# Reshaping a nanobody against a poppy ubiquitin-like protein

The surface covered here spans several strands, one face of a helix and the nearby loops of a ubiquitin-like domain-containing protein from Papaver. The binder was a nanobody, numbered sequentially along its chain, as was the target.

Target sequence: MSGNPGEATEHAGFISLKIKSNDGIEVFFWTKRNIKLLKLMIAYCDRKELDINTIVFLMDGTAIKAEQTPDELQLEDGDEIDAFEQQI

Starting nanobody: QVQLVESGGGSVQAGGSLRLSCAASGQTSSIFVVGWFRQAPGKEREGVAALRVSNGSTYYADSVKGRFTVSLDNAKNTVYLQMNSLKPEDTALYYCAASSLGFADTLDAKDYEYWGQGTQVTVSA

Predicted structure:
């Protein structure tokens, strides 16, 4: 018997998210809805060779906190997160 | 939180076959992708094959395409790498890896969180 979540062909419990910097480049992730977004933030910064302490992540102009999850923010498959360098 | 144990390595003549196993335990429901990597002496670790657990999609390095097959047994939480038509160039330490995050390029070792200890594959001429 398959151990796959749900009976549908979708990624049960996983959503795709895009992280977009102001240079227009997107990084695409799949993650579970109940995983802290800190994990995604760390992965993004490691991939881009950025210092996580210098980056702010925004959803619709509102800062995302590291301890929040996709479920808590009501993120949906295909949603975009903006990544910006902190201002002086 | 996820432990990976490889097995099935060994010595084989060129043209032979081996099947590697990667048994996963712990919080396995969080795994999005499982990948196989290899490292030959004096070389960089390279991606070999990957399977997205969420939908069953597979991906292969060009060097193994058509010879290697990755598959999943959900009931045993085990991913297999069937290696056919083995060449001396396939000699390496083979690692199983997993991640709770997915990325577009599934053969980039930097994107994997959990790693096994490796199993040696030796292919003699």
């Amino acid at each position: 018997m398959s151990g796959n979540p749900g009976e549908a062909t979708e990624h049960a419990g996983f959503i795709s998210l895009k992280i977009k910097s102001n240079d227009g480049i997107e990084v695409f992730f799949w993650t579970k809805r109940n995983i802290k977004l800190l994990k995604l933030m760390i992965a993004y910064c490691d991939r881009k060779e950025l210092d996580i302490n210098t980056i702010v992540f925004l959803m619709d102009g509102t800062a995302i906190k590291a301890e929040q999850t996709p479920d808590e923010l009501q993120l949906e498959d295909g949603d975009e997160i903006d990544a910006f360098e902190q201002q002086i | 939180q996820v432990q990976l144990v490889e097995s099935g390595g060994g010595s084989v003549q060129a043209g032979g076959s081996l099947r590697l196993s990667c048994a996963a335990s712990g919080q396995t429901s969080s795994i999005f992708v499982v990948g196989w990597f290899r490292q030959a002496p004096g070389k960089e670790r390279e991606g070999v094959a990957a399977l997205r657990v969420s939908n069953g999609s597979t991906y292969y390095a060009d060097s193994v395409k058509g010879r290697f097959t990755v598959s999943l047994d959900n009931a045993k939480n085990t991913v297999y790498l069937q290696m056919n038509s083995l060449k001396p160039e396939d000699t390496a330490l083979y690692y199983c890896a997993a991640s709770s995050l997915g990325f577009a390029d599934t053969l980039d070792a930097k994107d994997y969180e959990y790693w096994g200890q490796g199993t040696q594959v030796t292919v003699s001429a």

All structures and binding effects were computed, and none was tested experimentally. Each mutant was built on and compared with the baseline, the best design up to that point.

## 1. F32K

The binder's F32, in CDR1, had no reliable contacts because the starting design could not be placed confidently on the target. With lysine there, predicted affinity declined. The pose remained uncertain, so contacts offered no explanation.

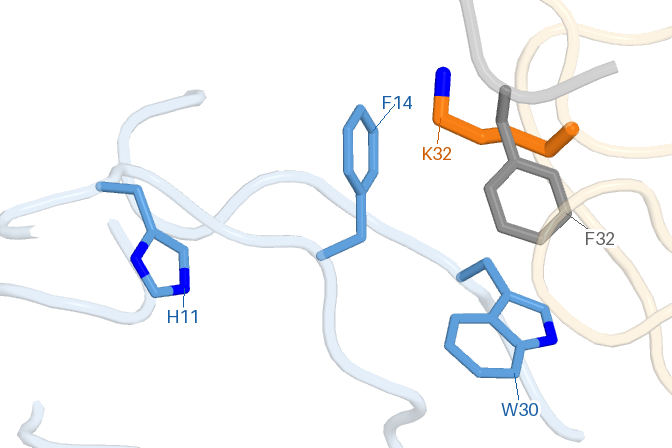
F32K near target H11, F14 and W30, with the old side chain gray, the new one orange and target residues blue. Dashes in these pictures mark polar contacts in a single prediction; the discussion ignores those that don't recur across predictions.

## 2. S100D and L101K

Two CDR3 residues, neither with known contacts, became charged. The model expected binding to fall. Again no dependable pose emerged, and neither change could be singled out.

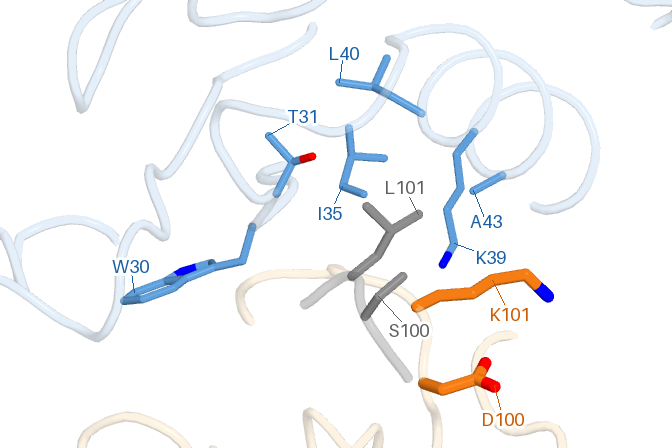
S100D and L101K near target W30, T31, I35, K39, L40 and A43.

## 3. G102F

This change put a ring on a CDR3 glycine whose contacts were also unknown. My read of the prediction was a probable loss in affinity. The loop may have needed glycine's flexibility, but no trustworthy pose showed it.

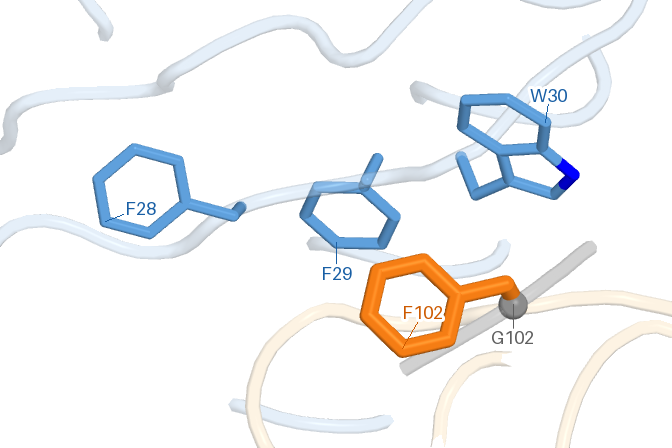
G102F near target F28, F29 and W30.

## 4. F32A

The binder's F32, still without a defined partner, was trimmed to alanine. Predicted affinity rose, making this the baseline.

A confident pose appeared, with A32 against target F14 and W30 and its backbone hydrogen-bonded to W30. A methyl group probably fitted where phenylalanine and lysine were too large.

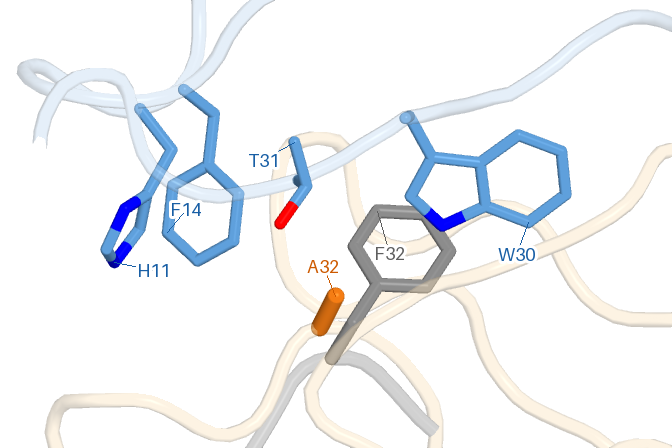
F32A beside target H11, F14, W30 and T31.

## 5. L101W and F103L

In CDR3, L101 rested on target F29, T31, K39 and L40, and F103 on target F29, A43 and R47. Changing both brought a predicted decline.

The new W101 reached only target F29 and A43, L103 lost A43, and the binder's T106 left target W30. Moving bulk between the two positions may have spoiled the fit, though either change could have been responsible.

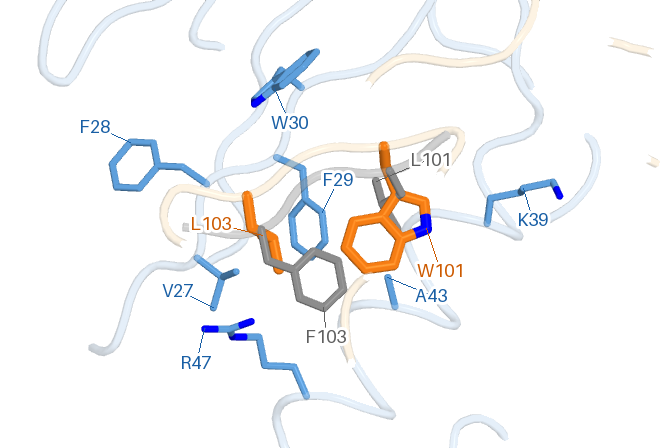
L101W and F103L among target V27, F28, F29, W30, K39, A43 and R47.

## 6. L101I

The same leucine, lying between target strand and helix at F29, T31, K39 and L40, became isoleucine. The model expected binding to rise, and the change was kept.

Isoleucine preserved those contacts and added target A43, although the binder's S100 lost a hydrogen bond to target K39. Branching closer to the backbone apparently suited this largely hydrophobic groove.

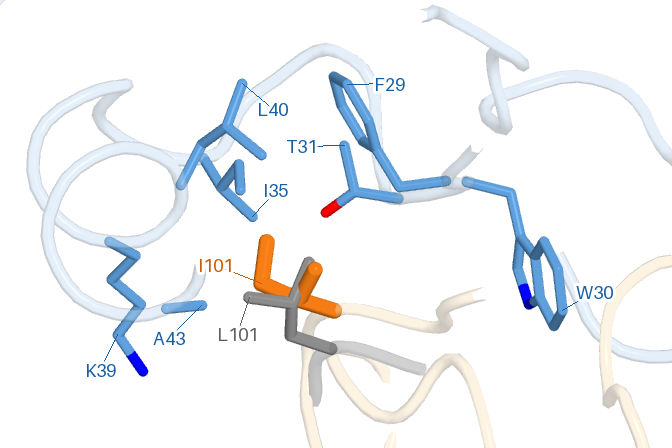
L101I with target F29, W30, T31, I35, K39, L40 and A43.

## 7. S29E

The backbone of CDR1's S29 hydrogen-bonded to target K32. I read the prediction for glutamate as probably no real difference. It only grazed that lysine, so the opposite charges yielded no salt bridge.

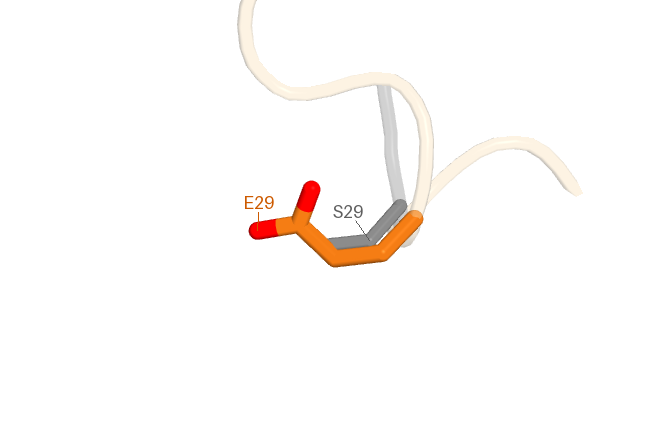
S29E, with no target residue close enough to draw.

## 8. I101F

The binder's I101 touched target F29, T31, K39, L40 and A43. With phenylalanine in its place, modeled affinity fell.

The ring retained only K39 and A43. The binder's S100, F103 and E113 picked up contacts with target I35, L40 and K39, respectively, but these did not compensate. The groove seemed to prefer a compact aliphatic shape.

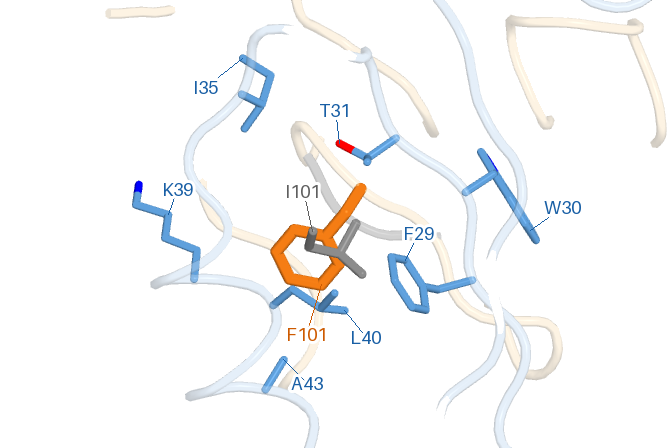
I101F against target F29, W30, T31, I35, K39, L40 and A43.

## 9. R52L and I101T

CDR2's R52 hydrogen-bonded to target S16 and leaned on W30, while I101 filled the groove. Replacing both produced a steep predicted decline.

The complex lost its confident pose. Threonine brought a hydroxyl to a greasy site and leucine gave up arginine's reach, but their effects could not be separated.

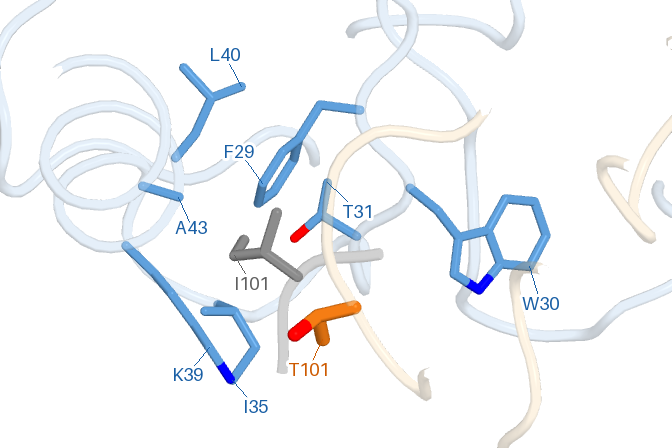
I101T near target F29, W30, T31, I35, K39, L40 and A43.

## 10. D111Y

CDR3's D111 formed a salt bridge with target R47. With tyrosine, the model expected binding to hold, and the baseline stayed.

Tyrosine lay against R47 and hydrogen-bonded to its backbone, plausibly an even trade for the charge pair.

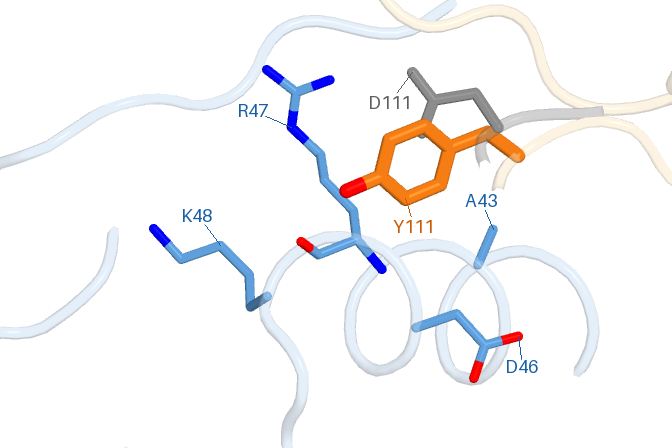
D111Y beside target A43, D46, R47 and K48.

## 11. S54P

In CDR2, S54 touched target F14 and made a backbone hydrogen bond to H11. My read of the model for proline was a probable gain in affinity, and it joined the baseline.

The hydrogen bond disappeared, but proline contacted both F14 and W30. Its nonpolar ring likely suited these aromatics and may have stiffened the loop.

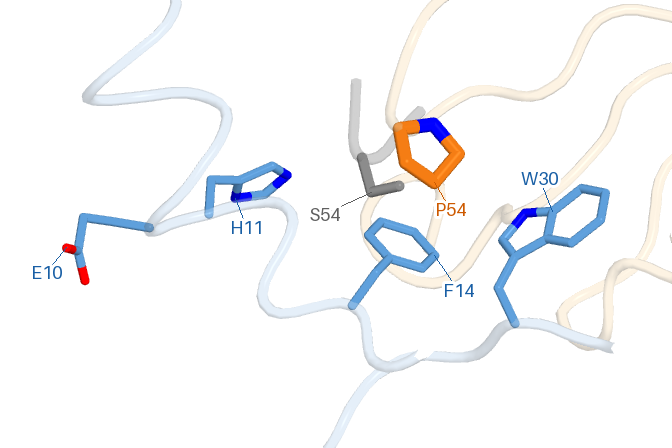
S54P near target E10, H11, F14 and W30.

## 12. T106S

CDR3's T106 only brushed target R47. When it became serine, predicted affinity held steady. Serine made no lasting contact, suggesting the lost methyl had contributed little.

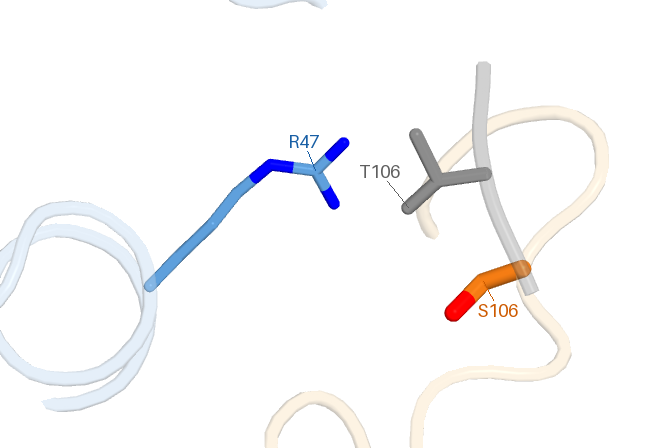
T106S near target R47.

## 13. S30Y and R52Y

CDR1's S30 skimmed target K32, and CDR2's R52 lay on target W30. Two tyrosines gave a large predicted improvement and became part of the baseline.

The binder's Y30 spread across target K32, N34 and I35, while Y52 stayed on W30. Binder A32 and N55 gained packing against W30, and K110 against target R47. Meanwhile A32 lost its backbone hydrogen bond and I101 left target T31. Broader coverage by rings was a plausible cause, but neither tyrosine was tested alone.

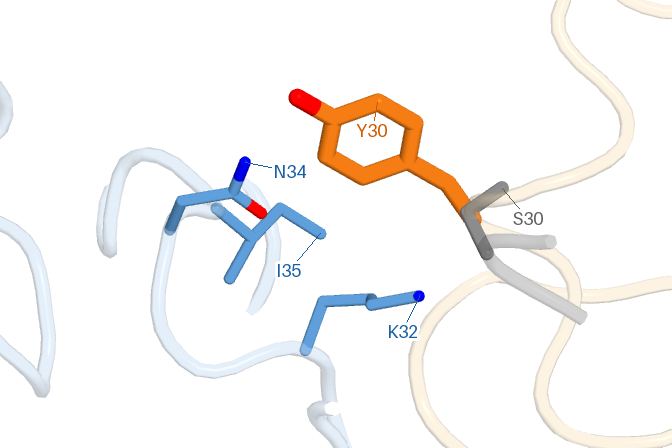
S30Y beside target K32, N34 and I35.

## 14. Y114T

At the end of CDR3, Y114 made only glancing contact with target K39. With threonine, the model expected binding to hold. No steady contact remained, so the ring appeared dispensable.

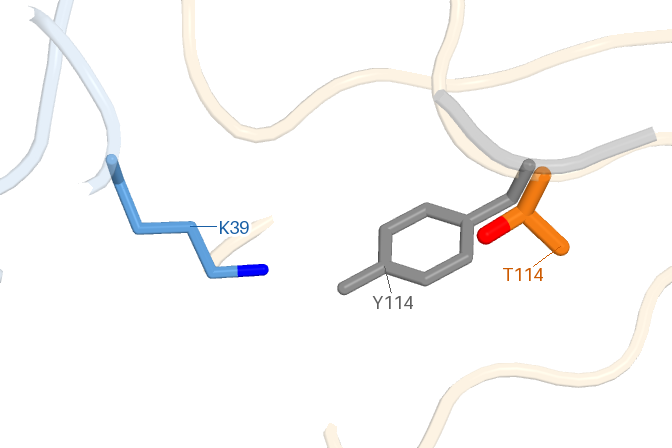
Y114T near target K39.

## 15. Y59I

CDR2's Y59 had no consistent contact with the target. I took the prediction for isoleucine as probably no real difference. It found no partner either, as expected for a position outside the interface.

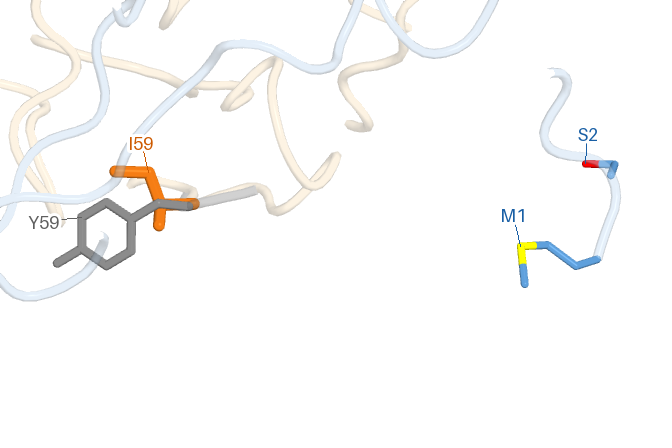
Y59I near target M1 and S2.

## 16. Y30F and F103M

The binder's Y30 covered target K32, N34 and I35, and F103 covered target V27, F29, A43 and R47. With both changed, modeled affinity fell sharply.

Phenylalanine lost I35 and methionine lost V27. Binder A32, A104 and K110 stopped packing on target W30, F28 and R47, respectively, though A104 gained a backbone hydrogen bond to R47. Losing the hydroxyl at 30, the rigid ring at 103, or both may have loosened the interface.

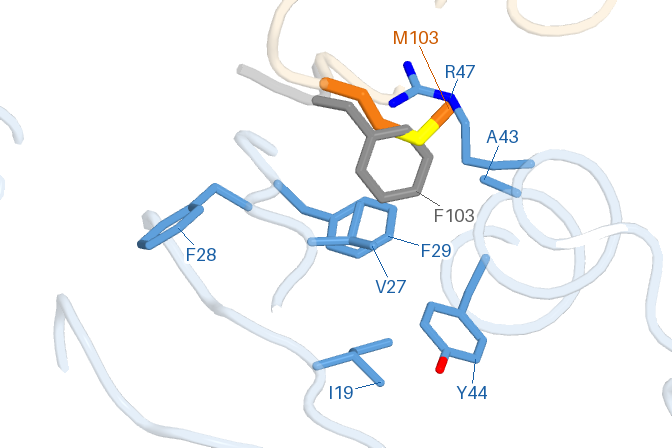
F103M among target I19, V27, F28, F29, A43, Y44 and R47.

## 17. Y114P

The binder's Y114, still just touching target K39, became proline. Predicted affinity declined.

Proline made no steady contact, and neighboring E113 lost its salt bridge to target K39. Since threonine had been tolerated, proline's backbone constraint was the likelier cause than the missing aromatic ring.

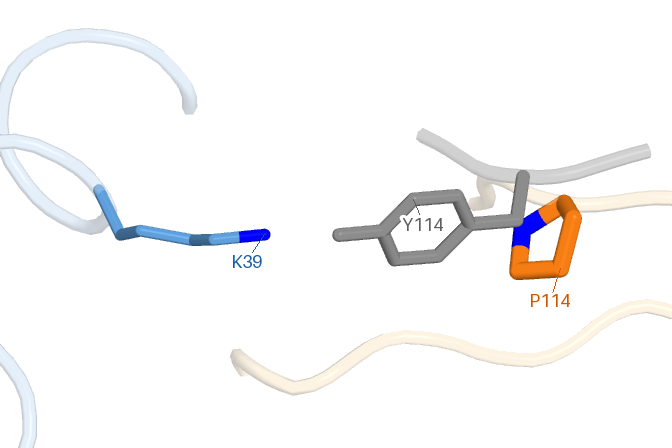
Y114P near target K39.

## What this target wants

The best design was mutant 13, carrying S30Y, F32A, R52Y, S54P and L101I. It had a confident modeled interface and far better predicted binding than the start.

Final sequence: QVQLVESGGGSVQAGGSLRLSCAASGQTSYIAVVGWFRQAPGKEREGVAALYVPNGSTYYADSVKGRFTVSLDNAKNTVYLQMNSLKPEDTALYYCAASSIGFADTLDAKDYEYWGQGTQVTVSA

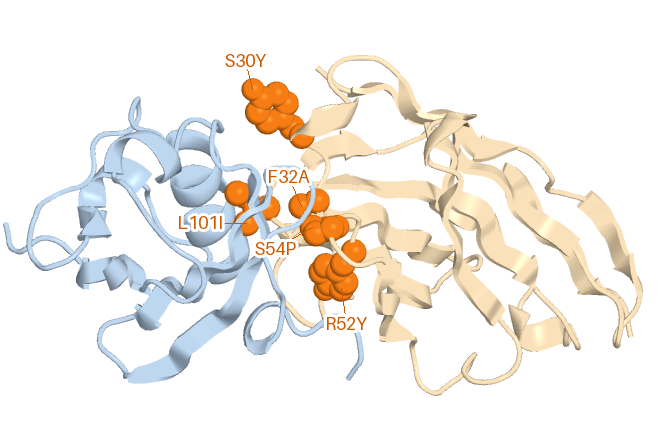
The final complex, with the target pale blue, the binder pale orange and side chains differing from the start as orange spheres.

The predictions favored close packing on two patches. Around target F14 and W30, they favored a small residue at binder position 32 and proline at 54. Tyrosines at 30 and 52 were favored as a pair, covering the target's K32, N34 and I35 stretch and its W30.

Between target F29 and the helix, isoleucine was the best residue tried at 101. Phenylalanine looked worth keeping at 103, although it was only replaced alongside other changes. The backbones of binder G102 and A104 hydrogen-bonded to those of target W30 and F28, anchoring CDR3 along the strand. At the rim, binder K110, D111 and E113 paired with target E49, R47 and K39, though tyrosine served about as well at 111.

The predictions argued against long or bulky side chains at 32, aromatic rings at 101 and 102, and proline at 114. The changes tried at 29, 59 and 106 made little predicted difference.